Editing a nanobody against a calcineurin-like phosphoesterase

A tryptophan on a β-strand is the most distinctive residue of this site, which mixes hydrophobic strand residues with loops bearing several aspartates. The target is a calcineurin-like phosphoesterase domain-containing protein from Methanomicrobiales. Nothing here is measured: every structure and outcome is a prediction.

Target sequence: MTDVLLLADLHGNYGKLDAFLSYDYDAVIIAGDITNFGPLEPVDSVLSNFEVPCFAIPGNCDPREIIDVLERSDAVCLHDSWIALGKITLAGLGGSNKTPFDTPFELTEEEIDDKLTRIVNHMDKNVYNVLICHAPPYEALDLVGDNHVGSQSIRKHMPQFDLICCGHIHEARGITEVDGVTIVNPGPASEGNGALIHFGTEPKDIHIDLITV

Starting nanobody: DVQLVESGGGLVQPGGSLRLSCAASGFTLRFNAMGWFRQAPGKEREFIGAILLFAGETYYAVSEKGRFTISRDNSKNTLYLQMNSLRPEDTAVYYCAAGELEPGGTFYERVAYWGQGTLVTVSS

In silico complex, binder last:
């Protein structure tokens, strides 16, 4: 059984993070927006403070240079890649589909589709196949006002996974299920929001607790 | 620096049991997995199994199913290999190994550190 802390949308506000240290987990996943348009200098120390393995992707508000910072850190950068961990395969894609705000790390739908196709074709399929993305799939945890703003390309690849961990849309904190795929947005970690994901010992035994510190 | 020291090897009769230990020191957050390999005389080194240090999950080569058990001492970062129902073909030098978590691969493809090995001889 594996327990994972999921955080997203830190936006350079790290003041609540120490409160998560009181929970029990084996690893941390950071689903993007570690910074707010920078600065990058604190990133390594912020992520190493959890004192467990940390798997991270950038969000749209992270400068593209964050990839170099993550790759030099003790964190594992999952952007545009995957890793097999026992019964769990984690795939990752950072950034977001286009927004009206021209943020530092946005991708076209074609770029998202190309990268996810390559990842899915090359990753080791496992008991639990998990996608870590910053942007939500289209029509899952992606409502802003009356508009769905999620990625069509992420939605297209959704059936390849058992769990999708995302962020980006702060007001869309929650858990939903679409055609047997679980999608979770832990809410903004800047406000003390997170999620604990419990992977069981049997296929498809995933339980998620939304937490607030 | 990461250092791995195996112990517990020796002579054992067929059908017997043996427990190997590997003491690890000097690890970092990137030091995420430990495992066991063996090398029989005249053969290539073969993977036995590994444990993910952060999750405690074990992974075994298909060929070793059911006879060998990997465990760790949570307080001392010591890895164990319990070997049961030993056969003469299990005679080999047994190596402790450690690796870092790297995208796009598995533990046994990315071994970063090797112990010196401990000899297990299974003979009547």
């Amino acid at each position: 059984m594996t327990d994972v802390l999921l955080l997203a949308d830190l936006h350079g506000n790290y003041g609540k993070l120490d409160a998560f240290l009181s929970y029990d987990y084996d690893a941390v996943i950071i689903a993007g927006d570690i910074t707010n348009f920078g600065p990058l200098e604190p990133v390594d120390s912020v992520l190493s403070n959890f004192e467990v393995p940390c798997f991270a992707i950038p969000g749209n508000c992270d400068p593209r240079e964050i990839i170099d910072v993550l790759e030099r850190s003790d964190a594992v950068c999952l952007h545009d890649s995957w890793i097999a961990l026992g019964k769990i395969t984690l795939a990752g894609l950072g950034g977001s589909n286009k927004t009206p705000f021209d943020t530092p790390f946005e991708l076209t739908e074609e770029e998202i589709d190309d990268k996810l196709t390559r990842i899915v074709n090359h990753m080791d399929k496992n008991v639990y196949n998990v996608l870590i993305c910053h942007a939500p799939p289209y029509e899952a945890l992606d409502l802003v006002g009356d508009n769905h703003v999620g990625s069509q390309s992420i939605r297209k690849h959704m059936p390849q996974f058992d769990l999708i961990c995302c962020g980006h849309i702060h007001e869309a904190r929650g858990i939903t299920e679409v055609d047997g795929v679980t999608i979770v947005n832990p809410g903004p970690a800047s406000e003390g929001n997170g999620a604990l994901i419990h992977f069981g010992t049997e296929p498809k035994d995933i339980h998620i607790d939304l937490i607030t510190v | 620096d990461v250092q791995l020291v195996e112990s517990g090897g020796g002579l054992v009769q067929p059908g017997g049991s043996l427990r190997l230990s590997c003491a690890a020191s000097g690890f970092t957050l990137r030091f995420n997995a430990m495992g066991w390999f063996r090398q029989a005389p005249g053969k290539e080194r073969e993977f036995i199994g590994a444990i993910l240090l952060f999750a405690g999950e074990t992974y075994y080569a298909v060929s070793e199913k059911g006879r060998f058990t990997i465990s760790r001492d949570n307080s001392k970062n010591t890895l164990y290999l319990q070997m049961n129902s030993l056969r003469p073909e299990d005679t080999a030098v047994y190596y402790c190994a450690a690796g870092e978590l790297e995208p796009g691969g598995t533990f046994y493809e990315r071994v970063a550190y090797w112990g010196q090995g401990t000899l297990v001889t299974v003979s009547s």

Initially, the binder's CDR1 loop lies against target E51, V52 and D74, CDR2 against target D26, A27, P53 and L85, and CDR3 against target P53, F55, V76, W82 and I83. All edits are to the binder, and each mutant is built on, and compared with, the best design so far.

Q: Binder T58, in CDR2, has no lasting contact with the target. Evaluate T58→P: is the predicted binder better, worse or equivalent?

A: Better, and the edit is kept. P58 makes no lasting contact either, so contacts do not explain the gain. Proline may help by restricting the backbone.

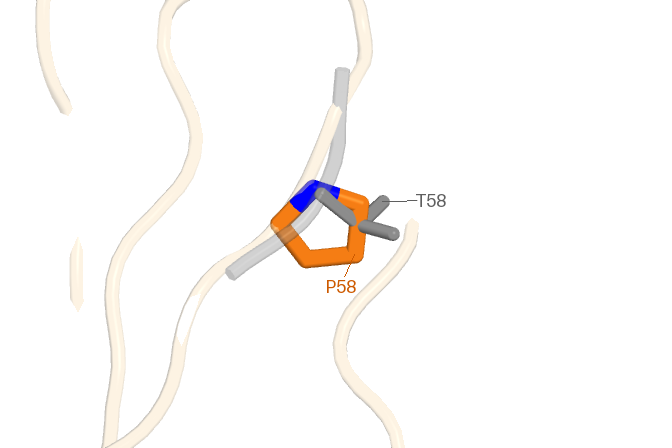
T58→P, old side chain gray and new orange, with no target residue (blue in other close-ups) near enough to draw. In every panel, a dashed line is a polar contact in that particular model; some don't hold up in repeat predictions, and the text doesn't count them.

Q: Binder E57 rests on target K87, and P103 in CDR3 on target V76. Where does E57→D/P103→V land in predicted binding?

A: Far below the best design so far. The mutant cannot be placed reliably on the target. Losing proline may loosen CDR3, but the two edits cannot be separated.

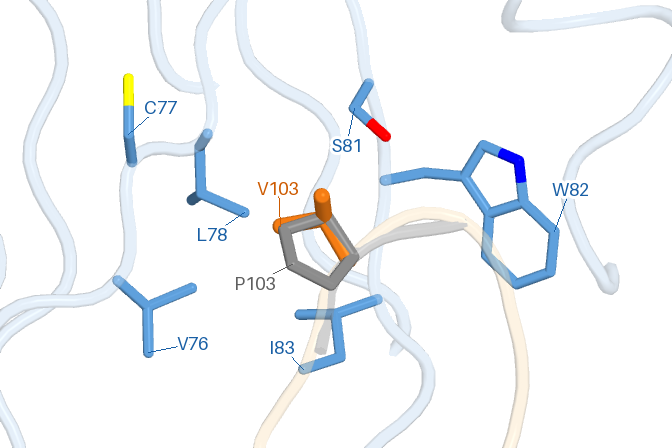
P103→V near target V76, W82 and I83.

Q: Binder L29 in CDR1 contacts target S48, E51 and D74, while G105 in CDR3 grazes target W82 and A84. How does L29→S/G105→L compare in expected affinity?

A: It falls far short, with no trustworthy bound structure. Serine offers less packing surface than leucine, and a side chain at 105 could crowd CDR3.

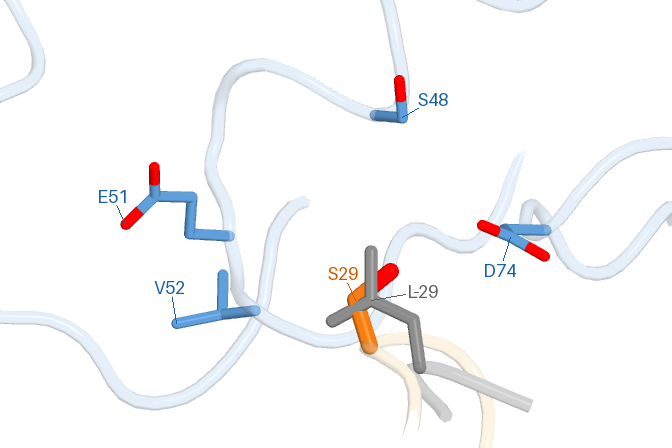
L29→S near target S48, E51, V52 and D74.

Q: L29→S/P103→L replaces the same leucine along with the proline on target V76. What is the computed binding verdict?

A: Unfavorable: much weaker, and the binding mode is unresolved. Two poor mutants now share L29→S and two share the loss of P103, so either edit could be responsible.

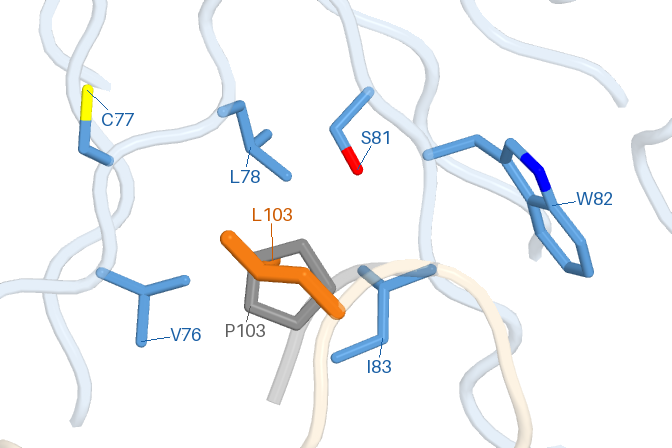
P103→L near target V76, W82 and I83.

Q: Binder L52 in CDR2 leans on target L85, and the backbone of G104 hydrogen-bonds to target S81 and W82. Is the predicted effect of L52→Y/G104→K enhancing, neutral or detrimental?

A: Detrimental. No dependable complex emerges. Tyrosine may fit poorly into a leucine-to-leucine contact, or a long, charged lysine may disturb the backbone pairing.

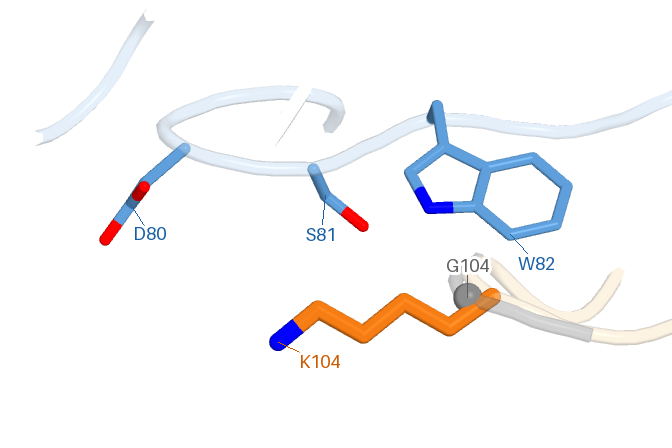
G104→K near target D80, S81 and W82.

Q: Binder R30 hydrogen-bonds to the backbone of target S73 and lies against target D74, while N32 brushes target P53. Does R30→N/N32→L give better predicted affinity?

A: No, poorer affinity, and the new contacts are uncertain. Asparagine lacks arginine's reach and charge, which plausibly matter beside an aspartate, though the leucine may also contribute.

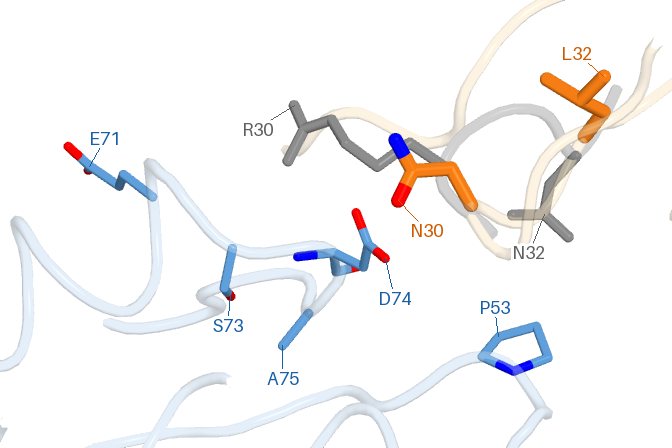
R30→N/N32→L near target P53, S73 and D74.

Q: Binder E57 touches target K87, whereas R110 in CDR3 has no stable target partner. Evaluate E57→D/R110→A: better, worse or equivalent?

A: A far worse binder is predicted, with no convincing placement. The shorter acid might lose its contact, or R110 might support the shape of CDR3. The contacts cannot decide this.

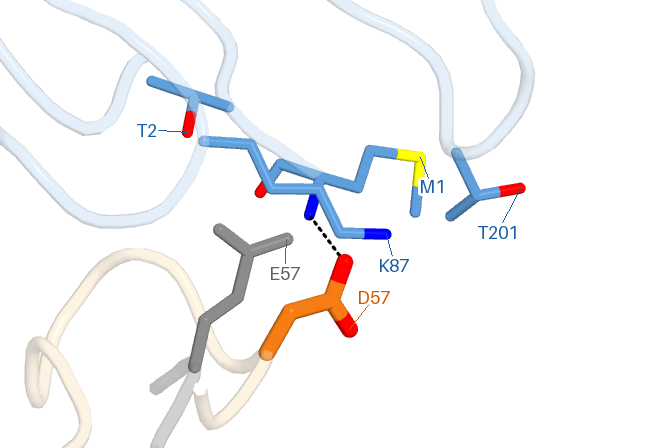
E57→D near target M1, T2, K87 and T201.

Q: Binder F54 in CDR2 sits among target A27, P53, F55 and L85, and P103 meets target V76. Where does F54→L/P103→H land?

A: Far below the best design so far in predicted binding. Its position on the target is unclear. Leucine may cover the hydrophobic patch less well than a ring, and the proline is again missing.

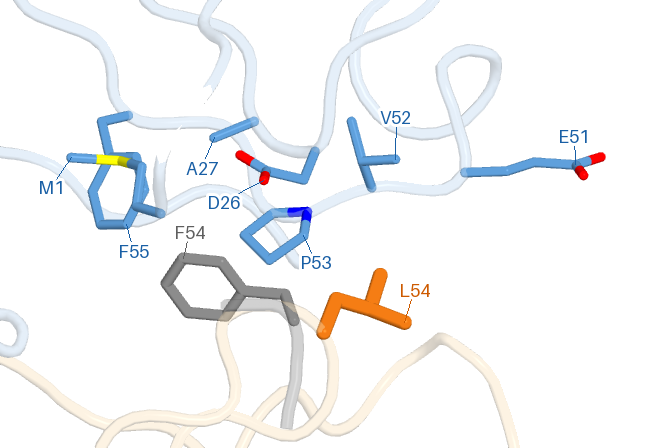
F54→L near target D26, A27, P53 and F55.

Q: Binder R30 engages target S73 and D74, L52 touches target L85, and F54 covers that hydrophobic patch. How does R30→K/L52→I/F54→H compare in modelled affinity?

A: It falls far short and yields no credible complex. The edits look conservative, but histidine is more polar than phenylalanine and isoleucine branches closer to the backbone than leucine. No single edit can be blamed.

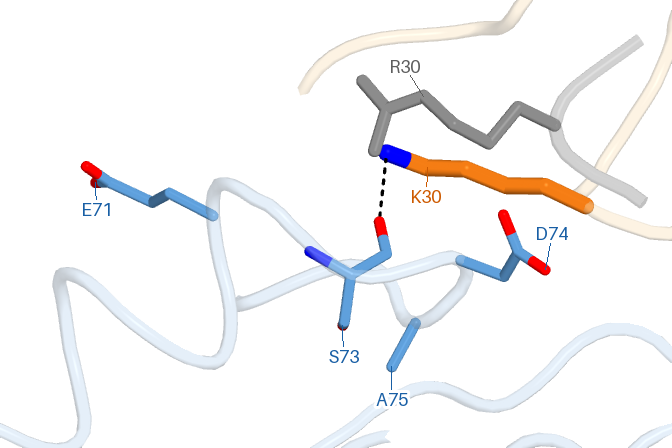
R30→K near target E71, S73, D74 and A75.

Q: Binder L29 still lies on target S48, E51 and D74, with G105 skimming target W82 and A84. What is the verdict on L29→Y/G105→D?

A: Unfavorable: much weaker predicted binding, without a reliable structure to inspect. Tyrosine may be the wrong shape, and aspartate may be costly to bury beside nonpolar residues.

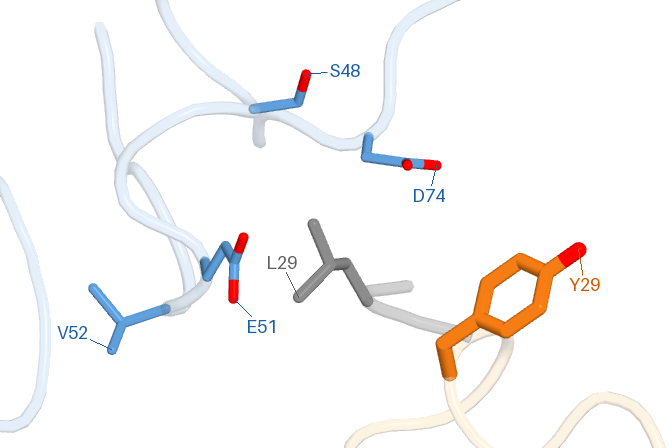
L29→Y, laid onto the earlier design's pose, near target S48, E51 and D74.

Q: L29→P/G104→R replaces that leucine and the glycine bonded to target S81 and W82. Is its computed effect on affinity enhancing, neutral or detrimental?

A: Strongly detrimental. The bound arrangement is again uncertain. Proline could distort CDR1, and arginine, like lysine earlier, puts a long cation where the two backbones meet.

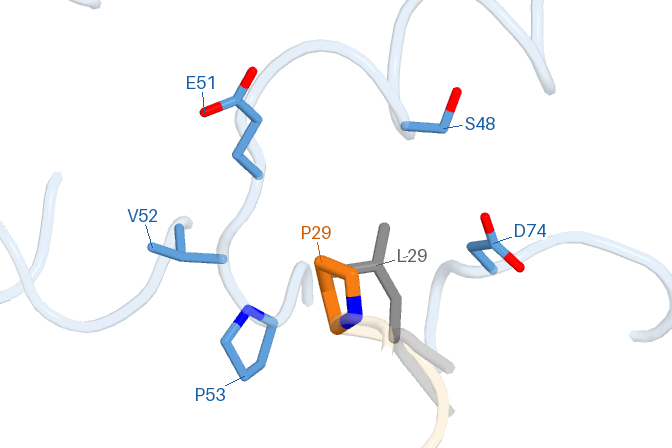
L29→P near target S48, E51, V52 and D74.

Q: Binder N32 only just reaches target P53, and G104 holds target S81 and W82 through its backbone. Does N32→Q/G104→N improve predicted affinity?

A: Yes, and both edits carry forward. The longer Q32 settles against target P53. N104 keeps the backbone pairing with target W82, adds hydrogen bonds to it, and packs against both it and S81. A compact amide seems to suit this strand, though either edit may supply the gain.

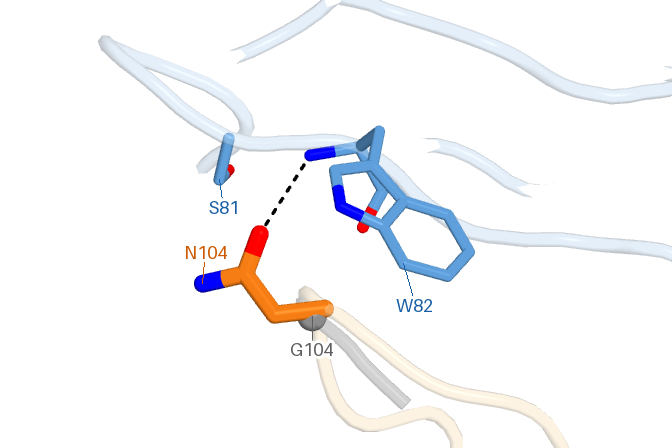
G104→N beside target S81 and W82.

Q: In this design, neither binder F31 nor E57 touches the target consistently. Evaluate F31→R/E57→D: better, worse or equivalent?

A: A better binder is predicted, and both edits stay. R31 has no persistent contact, and D57 just grazes target M1 and T2. Elsewhere, binder R30 gains a bond to the backbone of target S73, L53 meets target P53, and A55 meets target D26. Binder L29 leaves target D74, and F54 leaves target D26 and P53. The benefit may therefore be indirect. E57→D also appears in two poor mutants, a warning against judging an edit by its company.

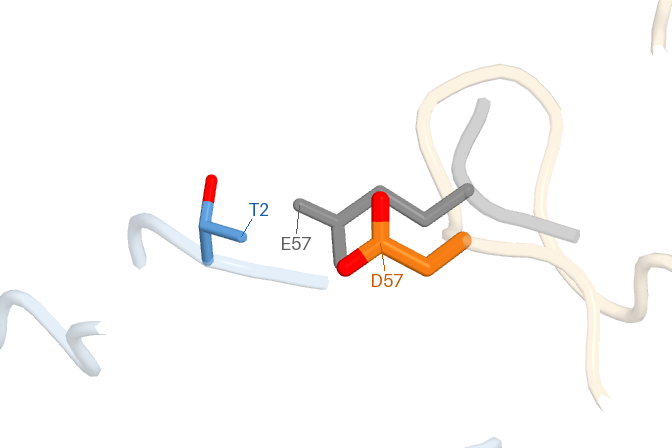
E57→D beside target T2.

Q: Binder R30 lies on target D74 and bonds to the backbone of target S73 and A75. In CDR3, E102 brushes target I83 and A112 has no regular contact. Where does R30→K/E102→R/A112→D land in predicted binding?

A: Above the best design so far, which it replaces. The binder shifts, and K30 forms a salt bridge with target D74 and hydrogen bonds to the backbone of target S48 and F50. R102 and D112 touch as little as their predecessors. Binder L53 gains target D26, A27 and F55, while L29 loses target E51 and V52, and A55 loses target D26. Lysine's fit between an acid and backbone carbonyls is a plausible cause, but the edit is never tested alone and also appears in an earlier poor mutant.

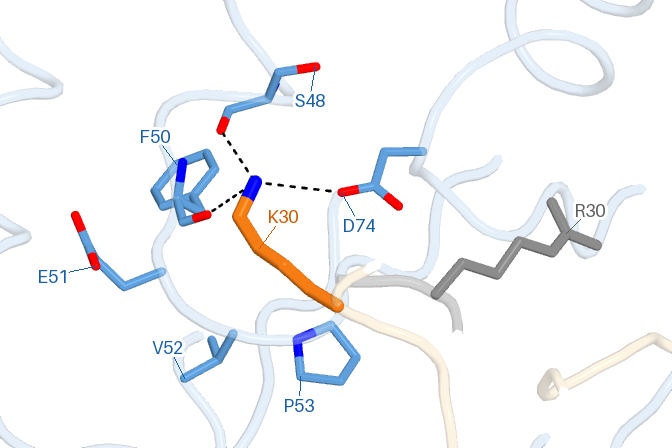
R30→K, with the old binder laid onto the new pose, near target S48, F50 and D74.

Q: Binder R31 now contacts target V76, L53 spans target D26, A27, P53 and F55, and R102 skims target I83. How does R31→L/L53→F/R102→D compare in expected affinity?

A: It falls far short, and no clear binding mode is found. Phenylalanine may crowd the space that leucine fills, and removing two arginines while adding an acid may be unfavorable near the target's aspartates.

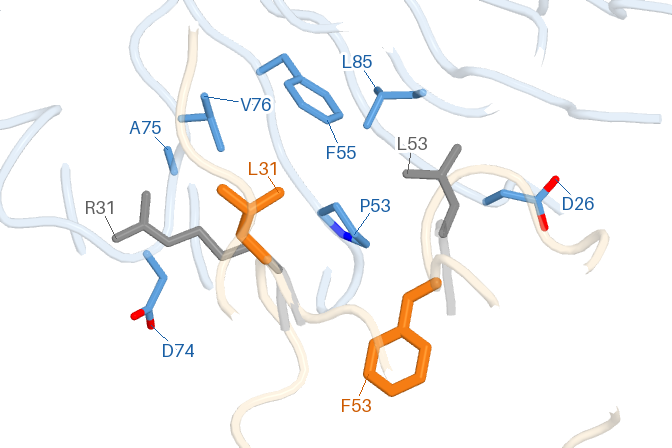
R31→L/L53→F near target D26, P53, F55, D74 and V76.

Q: Binder A55 lightly touches target D26, and G105 shares a backbone hydrogen bond with target A84. What is the verdict on A55→M/G105→I?

A: Favorable: stronger predicted binding, and both edits are kept. M55 reaches target T2 and L85, while I105 loses the backbone bond and only grazes target W82. Binder R31 gains target P53 and F55, and F54 regains target P53. Binder K30 loses its bond to target F50, and L53 leaves target D26 and A27. Methionine's flexible hydrophobic chain may help outweigh these losses, and glycine is evidently not essential at 105.

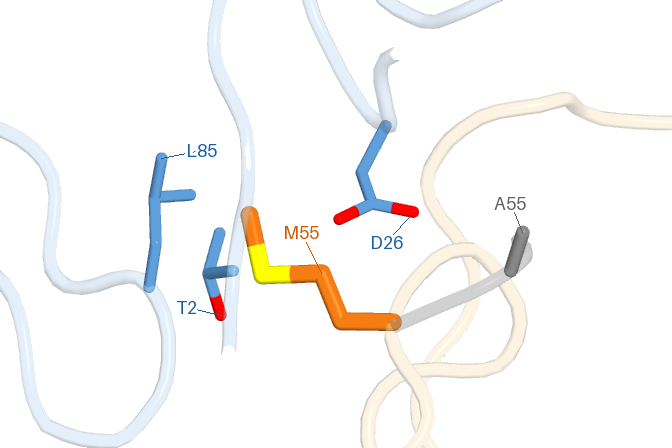
A55→M near target T2, D26 and L85.

Q: Binder M55 rests on target T2 and L85, and R110 still lacks a stable contact. Is M55→F/R110→L enhancing, neutral or detrimental to modelled affinity?

A: Strongly detrimental. The new phenylalanine keeps both contacts and adds target D26, A27 and I88, while L110 finds no steady partner. Despite other gains, binder R31 loses target P53 and F55, and D57 loses its bond to the backbone of target M1. The rigid ring may displace its neighbors, or R110 may matter indirectly, since both mutants lacking it fare badly. More contacts at one position need not improve a design.

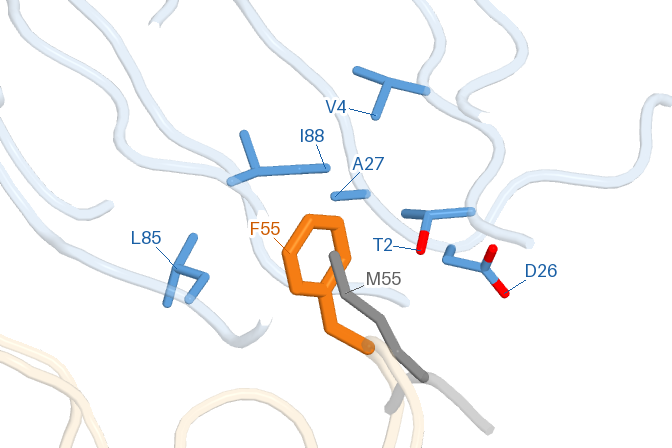
M55→F near target T2, D26, A27, L85 and I88.

The best design overall is the one completed by A55→M/G105→I, and it is predicted to bind far better than the start. It carries R30→K/F31→R/N32→Q/A55→M/E57→D/T58→P/E102→R/G104→N/G105→I/A112→D.

Final sequence: DVQLVESGGGLVQPGGSLRLSCAASGFTLKRQAMGWFRQAPGKEREFIGAILLFMGDPYYAVSEKGRFTISRDNSKNTLYLQMNSLRPEDTAVYYCAAGELRPNITFYERVDYWGQGTLVTVSS

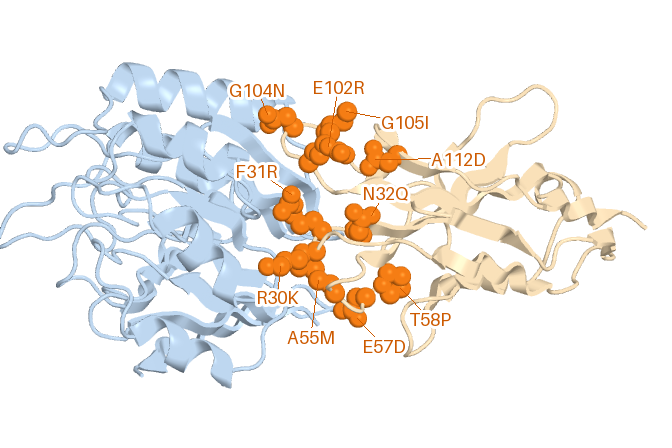
The final complex, target pale blue and binder pale orange, with side chains that differ from the start as orange spheres.

In CDR1, the predictions favor long, positive side chains: K30 pairs with target D74, and R31 lies across target P53, F55 and V76. In CDR2 they favor hydrophobic ones, with L52 on target L85, F54 on target P53 and a flexible M55 on target T2 and L85. Beside these, D57 bonds to the backbone of target M1 and Y59 rests on target G86. In CDR3 they favor P103 against target V76 and a small amide at 104 that hydrogen-bonds to target W82, with T106 and Y108 reaching target D124.

The predictions disfavor mutants that replace binder L29, F54, P103 or R110, put long cations at 104, or add aromatic rings at 52, 53 or 55. Each of those edits comes with others, so these are cautions, and the cost of any one alone remains unknown.